# Fitting an antibody to a DUF6527 family protein

This site on a DUF6527 family protein from Marinobacter sp. poses a mixed chemical problem. Its strands and loops present greasy side chains among charges and polar backbone groups, so a binder must cover the former without stranding the latter away from water. All structures and binding outcomes here come from computation rather than experiment.

Target: MSWLKRLFIWFRDLNQRKNSNRPATRNCKIEEPPVVYSCIAVVTTPPKGNQLDRQTVYCVVNRQRMKWSMMSCPCGCGDSITLSLQAIHKPHWSLSQTESLRPTLYPSVWRDVGCFSHFWVRDGRVFWCADTGFPPVRSRF

Starting antibody Fv: VH: QVQLVQSGAEVKKPGSSVKVSCKVSGGTFNRFSYNWVRQAPGQGLEWMGRIDLILGSTNYAQKFQGRVTITADESTSTAYMELSSLRSEDTAVYYCARSGLLGTLYIWGQGTMVTVSS VL: DIQMTQSPSSLSASVGDRVTITCQASQDIWHMLNWYQHKPGKAPNLLISDASTLKTGVPSRFSGSGSGTHFTFTISSLQPEDIATYYCQHGYQVDAVTFGQGTKLEIK

Numbering is sequential along each chain, and binder residues are marked VH or VL. Each variant is made from, and compared with, the current lead, initially the starting design.

## The VH loops

Problem: VH G100 grazes target Q97, and VH L101 rests against target M66, L95, S96 and Q97. Will G to F at position 100, with L to F at 101, let the binder engage more strongly?

Solution: No, far less strongly, the prediction says. No reliable pose emerges, though two added rings may crowd CDR-H3.

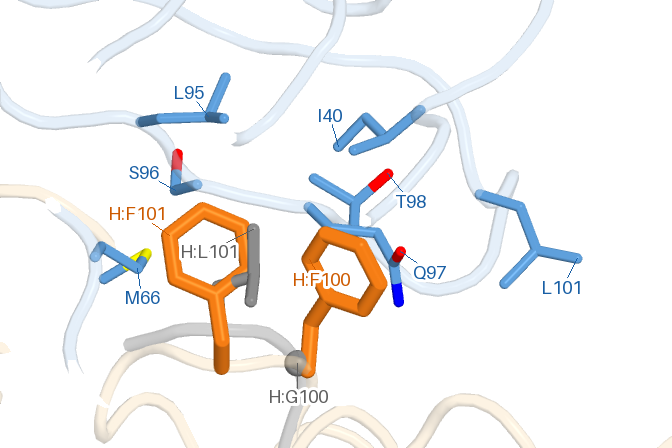
VH G to F at 100 and L to F at 101, overlaid on the earlier pose near target M66 and L95 to T98, with old side chains gray, new ones orange and target residues blue. Throughout, dashed lines are the polar contacts of just the one model drawn; the text follows the consensus of the predictions, so the two can differ.

Problem: The VH G56 backbone hydrogen-bonds to target Q64, and VH L102 touches target S96. Explain whether G to Y at position 56, with L to A at 102, gains or loses affinity.

Solution: It loses much of its predicted affinity. The binder cannot be placed with confidence, and either lost glycine flexibility or lost leucine packing could be responsible.

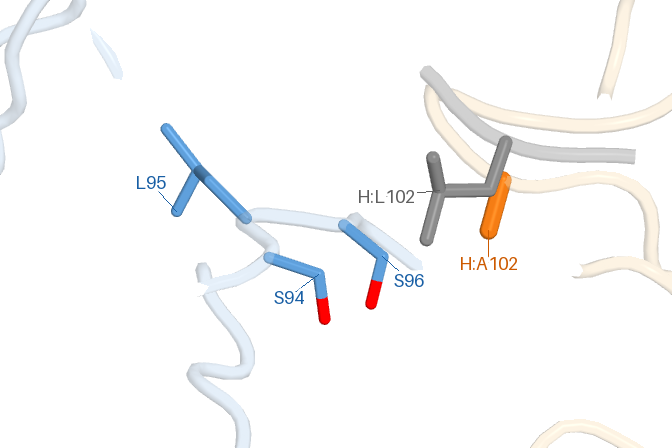
VH L to A at 102, beside target S94, L95 and S96.

Problem: VH G100 skims target Q97, and VH L102 meets target S96. G to F at position 100, with L to I at 102: good idea or bad idea for binding?

Solution: Bad idea; modelled binding drops sharply, leaving no dependable pose. Both variants with F at 100 fare badly, which suggests limited room, although neither isolates that edit.

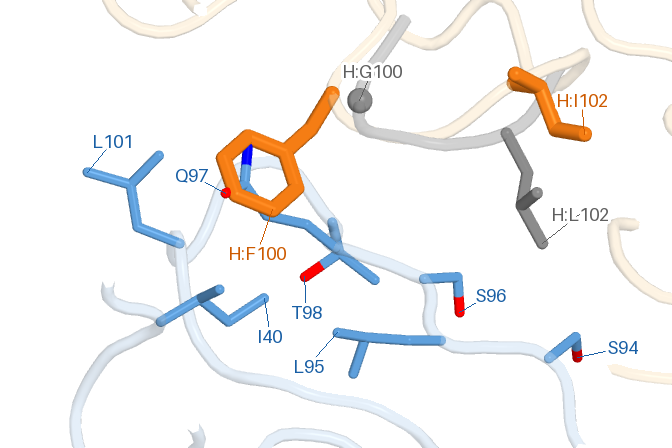
VH G to F at 100 and L to I at 102, overlaid on the earlier pose along target S94 to T98.

Problem: VH F32 contacts target E99 and L101, while VH Y106 contacts target T98 and E99. What would you expect from F to K at position 32, with Y to M at 106?

Solution: Expect much weaker binding. The pose is uncertain, but losing two rings may outweigh any attraction between lysine and target E99.

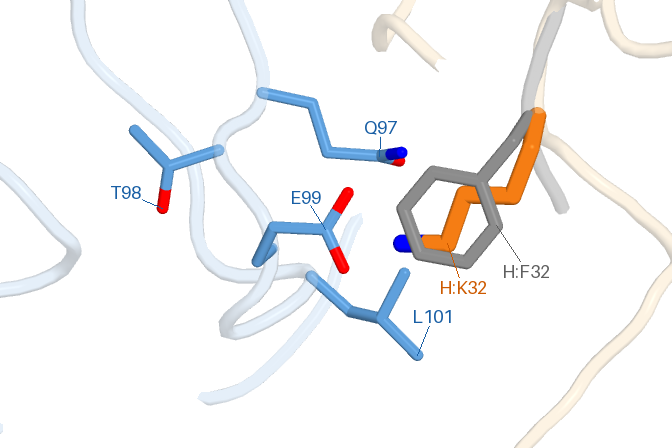
VH F to K at 32, overlaid on the earlier pose near target E99 and L101.

Problem: VH L55 leans on target M66, and the VH G56 backbone bonds to target Q64. How does L to Y at position 55, with G to N at 56, change affinity?

Solution: It is predicted to lower it greatly. No trustworthy pose shows why, although both variants that replace this glycine suffer.

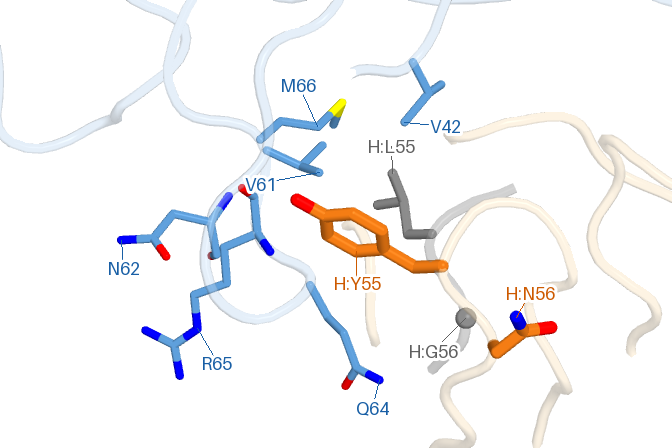
VH L to Y at 55 and G to N at 56, overlaid on the earlier pose near target Q64 and M66.

Problem: VH F32 lies against target E99 and L101. Will F to W at position 32 let the binder engage more strongly?

Solution: No, less strongly in the model. Tryptophan keeps both contacts and adds target Q97. Despite some new packing elsewhere, VH R98 loses its salt bridge to target E99, VH I107 leaves that glutamate, and VH Y106 leaves target T98. The larger ring probably displaces its neighbours.

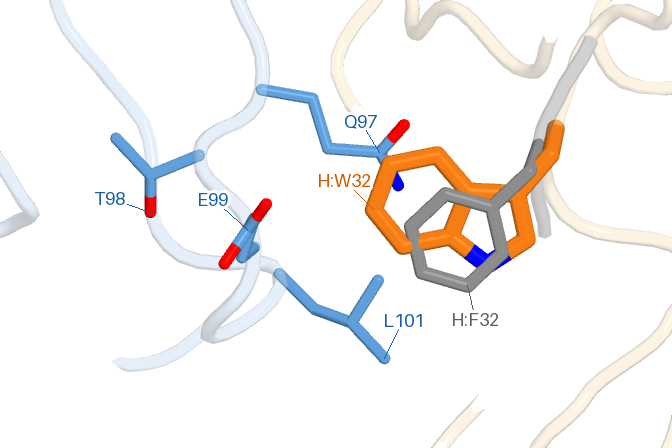
VH F to W at 32, beside target Q97, T98, E99 and L101.

Problem: VH F32 touches target E99 and L101, and VH L55 touches target M66. Explain whether F to L at position 32, with L to I at 55, gains or loses affinity.

Solution: It loses predicted affinity heavily. VH L32 retains only target L101, VH I55 merely brushes target V42, V61 and Q64, and VH I107 slips off target E99. Thinner packing at either edited position could explain this.

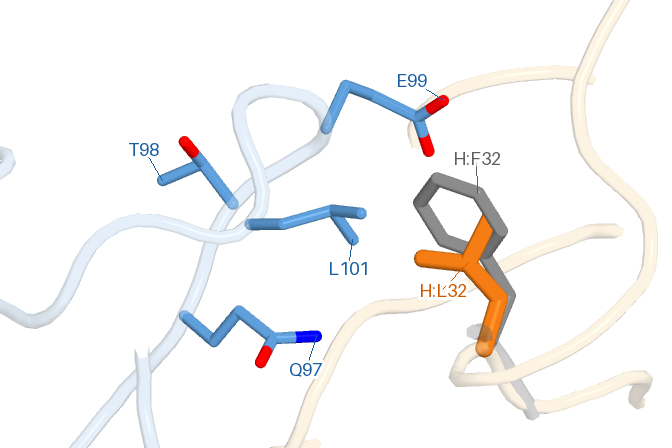
VH F to L at 32, with the old binder overlaid on the new pose near target E99 and L101.

## CDR-H1, CDR-H2 and CDR-L3

Problem: VH F32 meets target E99 and L101, while VL V94 makes no lasting contact. F to Y at VH position 32, with V to Q at VL position 94: good idea or bad idea?

Solution: Good idea; predicted affinity rises, and both edits enter the current lead. VH Y32 keeps its packing and hydrogen-bonds to the target E99 backbone. VL Q94 bonds to the backbone of target Q64 and M66 and rests against the methionine. VL D95 also gains a salt bridge to target R65, and VL M32 reaches target S94. Satisfying backbone groups probably helps, but neither edit can claim sole credit.

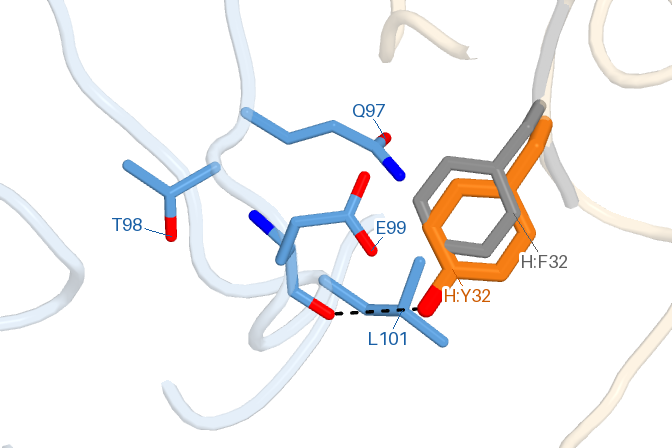
VH F to Y at 32, beside target E99 and L101.

Problem: VL D95 now pairs with target R65. What would you expect from D to W at position 95?

Solution: Expect weaker binding. Tryptophan lies against the arginine, and VL Q94 loses its bond to target Q64. Packing apparently cannot repay the lost polar interactions.

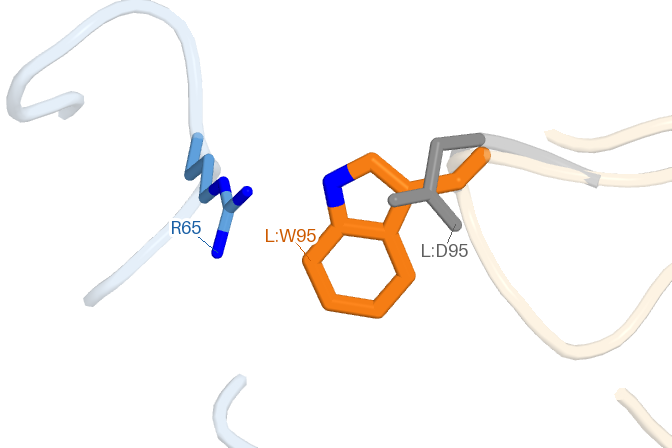
VL D to W at 95, with the old binder overlaid on the new pose near target R65.

Problem: VH I54 only just reaches target V42 and Q97. How does I to F at position 54 change affinity?

Solution: It lowers computed affinity, even though the ring settles against target I40 and V42. The contacts do not explain the loss.

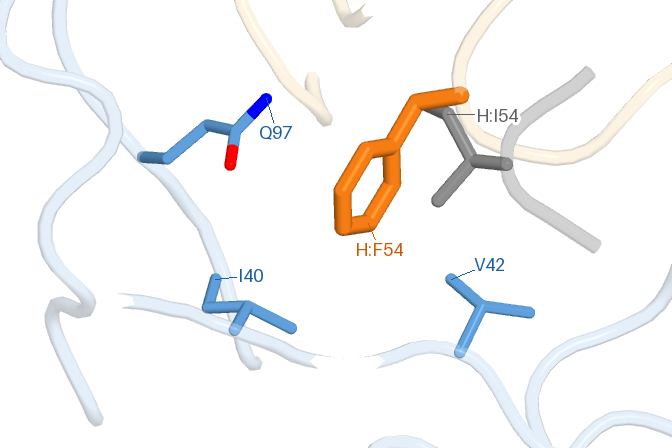
VH I to F at 54, beside target I40, V42 and Q97.

Problem: VH Y32 touches target E99 and L101 and bonds to the glutamate's backbone. Will Y to L at position 32 let the binder engage more strongly?

Solution: No, predicted binding is far weaker. Leucine keeps only target L101. This lone edit suggests that an aromatic ring's reach and shape matter here.

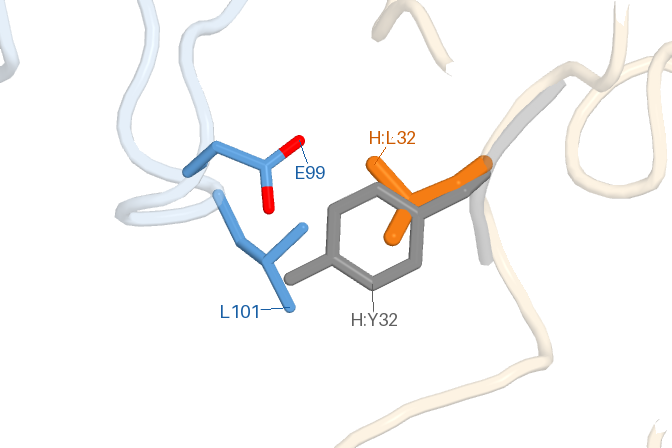
VH Y to L at 32, beside target E99 and L101.

Problem: VH R31 rests on target L101, and VL Q94 bonds to the backbone of target Q64 and M66. Explain whether R to K at VH position 31, with Q to G at VL position 94, gains or loses affinity.

Solution: It loses a great deal of modelled affinity, with no convincing pose. Glycine cannot supply glutamine's side-chain bonds, though the lysine may share the blame.

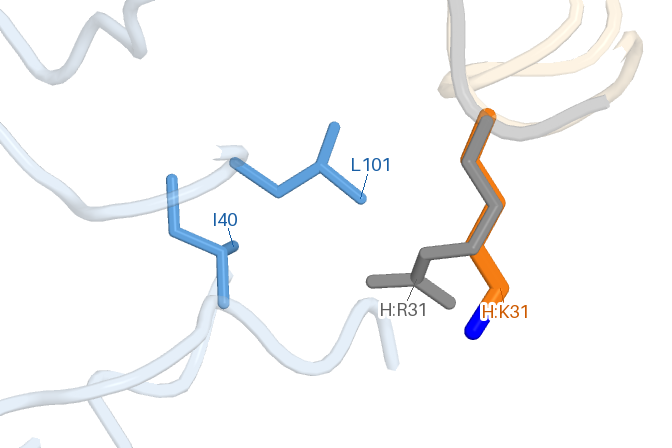
VH R to K at 31, overlaid on the earlier pose near target I40 and L101.

## CDR-H3 and CDR-L1

Problem: VH G100 makes only glancing contact with target Q97. G to P at position 100: good idea or bad idea?

Solution: Good idea; computed affinity rises, and proline joins the current lead. It nestles against target Q97 and T98, while VH L101 gains a backbone-to-backbone hydrogen bond with target Q97. The compact ring plausibly holds the loop in a shape that matches the strand.

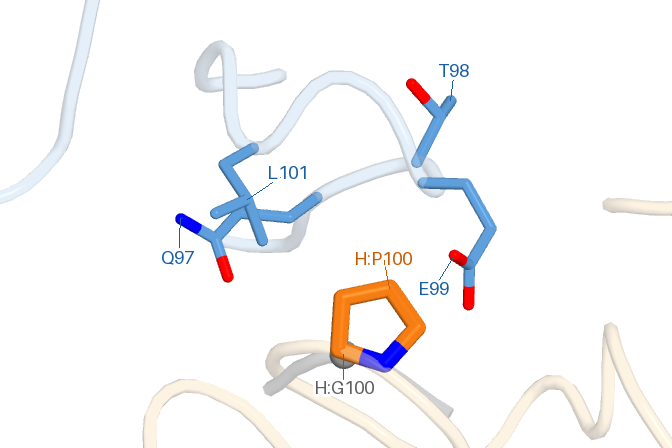
VH G to P at 100, beside target Q97 and T98.

Problem: VL W30 covers target H92, W93, S94 and Y106, and VL H31 touches that same tyrosine. What would you expect from W to F at position 30, with H to N at 31?

Solution: Expect stronger binding, so both edits are kept. Those contacts persist, VL F30 adds target P107, and VL Y92 gains a hydrogen bond to target H92. Smaller side chains may allow a closer fit, but their separate contributions are unknown.

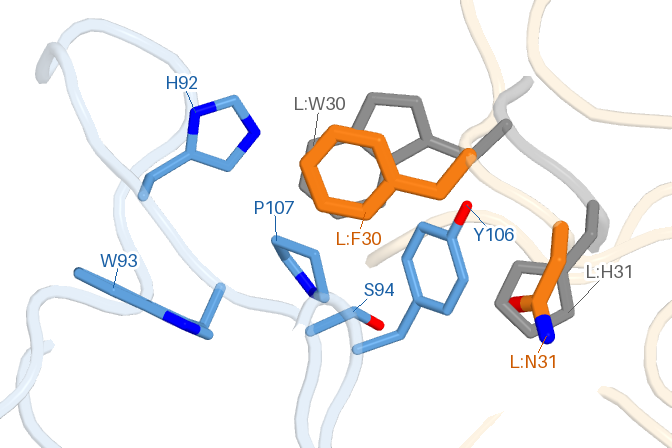
VL W to F at 30 and H to N at 31, beside target H92, W93, S94, Y106 and P107.

## The whole interface

The best design is predicted to bind far better than the start. It carries VH Y32 and P100 with VL F30, N31 and Q94.

Final design: VH: QVQLVQSGAEVKKPGSSVKVSCKVSGGTFNRYSYNWVRQAPGQGLEWMGRIDLILGSTNYAQKFQGRVTITADESTSTAYMELSSLRSEDTAVYYCARSPLLGTLYIWGQGTMVTVSS VL: DIQMTQSPSSLSASVGDRVTITCQASQDIFNMLNWYQHKPGKAPNLLISDASTLKTGVPSRFSGSGSGTHFTFTISSLQPEDIATYYCQHGYQQDAVTFGQGTKLEIK

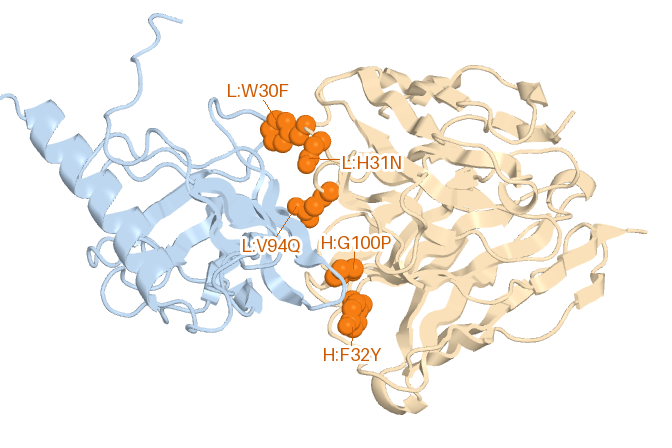
The final complex, with the target pale blue, the binder pale orange and side chains that differ from the start as orange spheres.

Along target L95 to E99, the predictions favor proline at VH 100, leucines at VH 101 and 102, and VH R98, Y106 and I107 around the glutamate. VH 32 suits a single aromatic ring, although the final tyrosine retains only its contact with target L101.

Near target Q64 to M66, they favor a hydrogen-bonding amide at VL 94, with VH L55 and G56 preserved. Aspartate beats tryptophan at VL 95, though its salt bridge is absent from the final model. Against target Y106, they favor phenylalanine and asparagine together at VL 30 and 31.

They discourage leucine or tryptophan at VH 32, phenylalanine at VH 54 and, less certainly, bulk at VH 56 or 100. Here, added backbone hydrogen bonds tend to accompany better predicted binding, while simply adding large hydrophobic rings does not.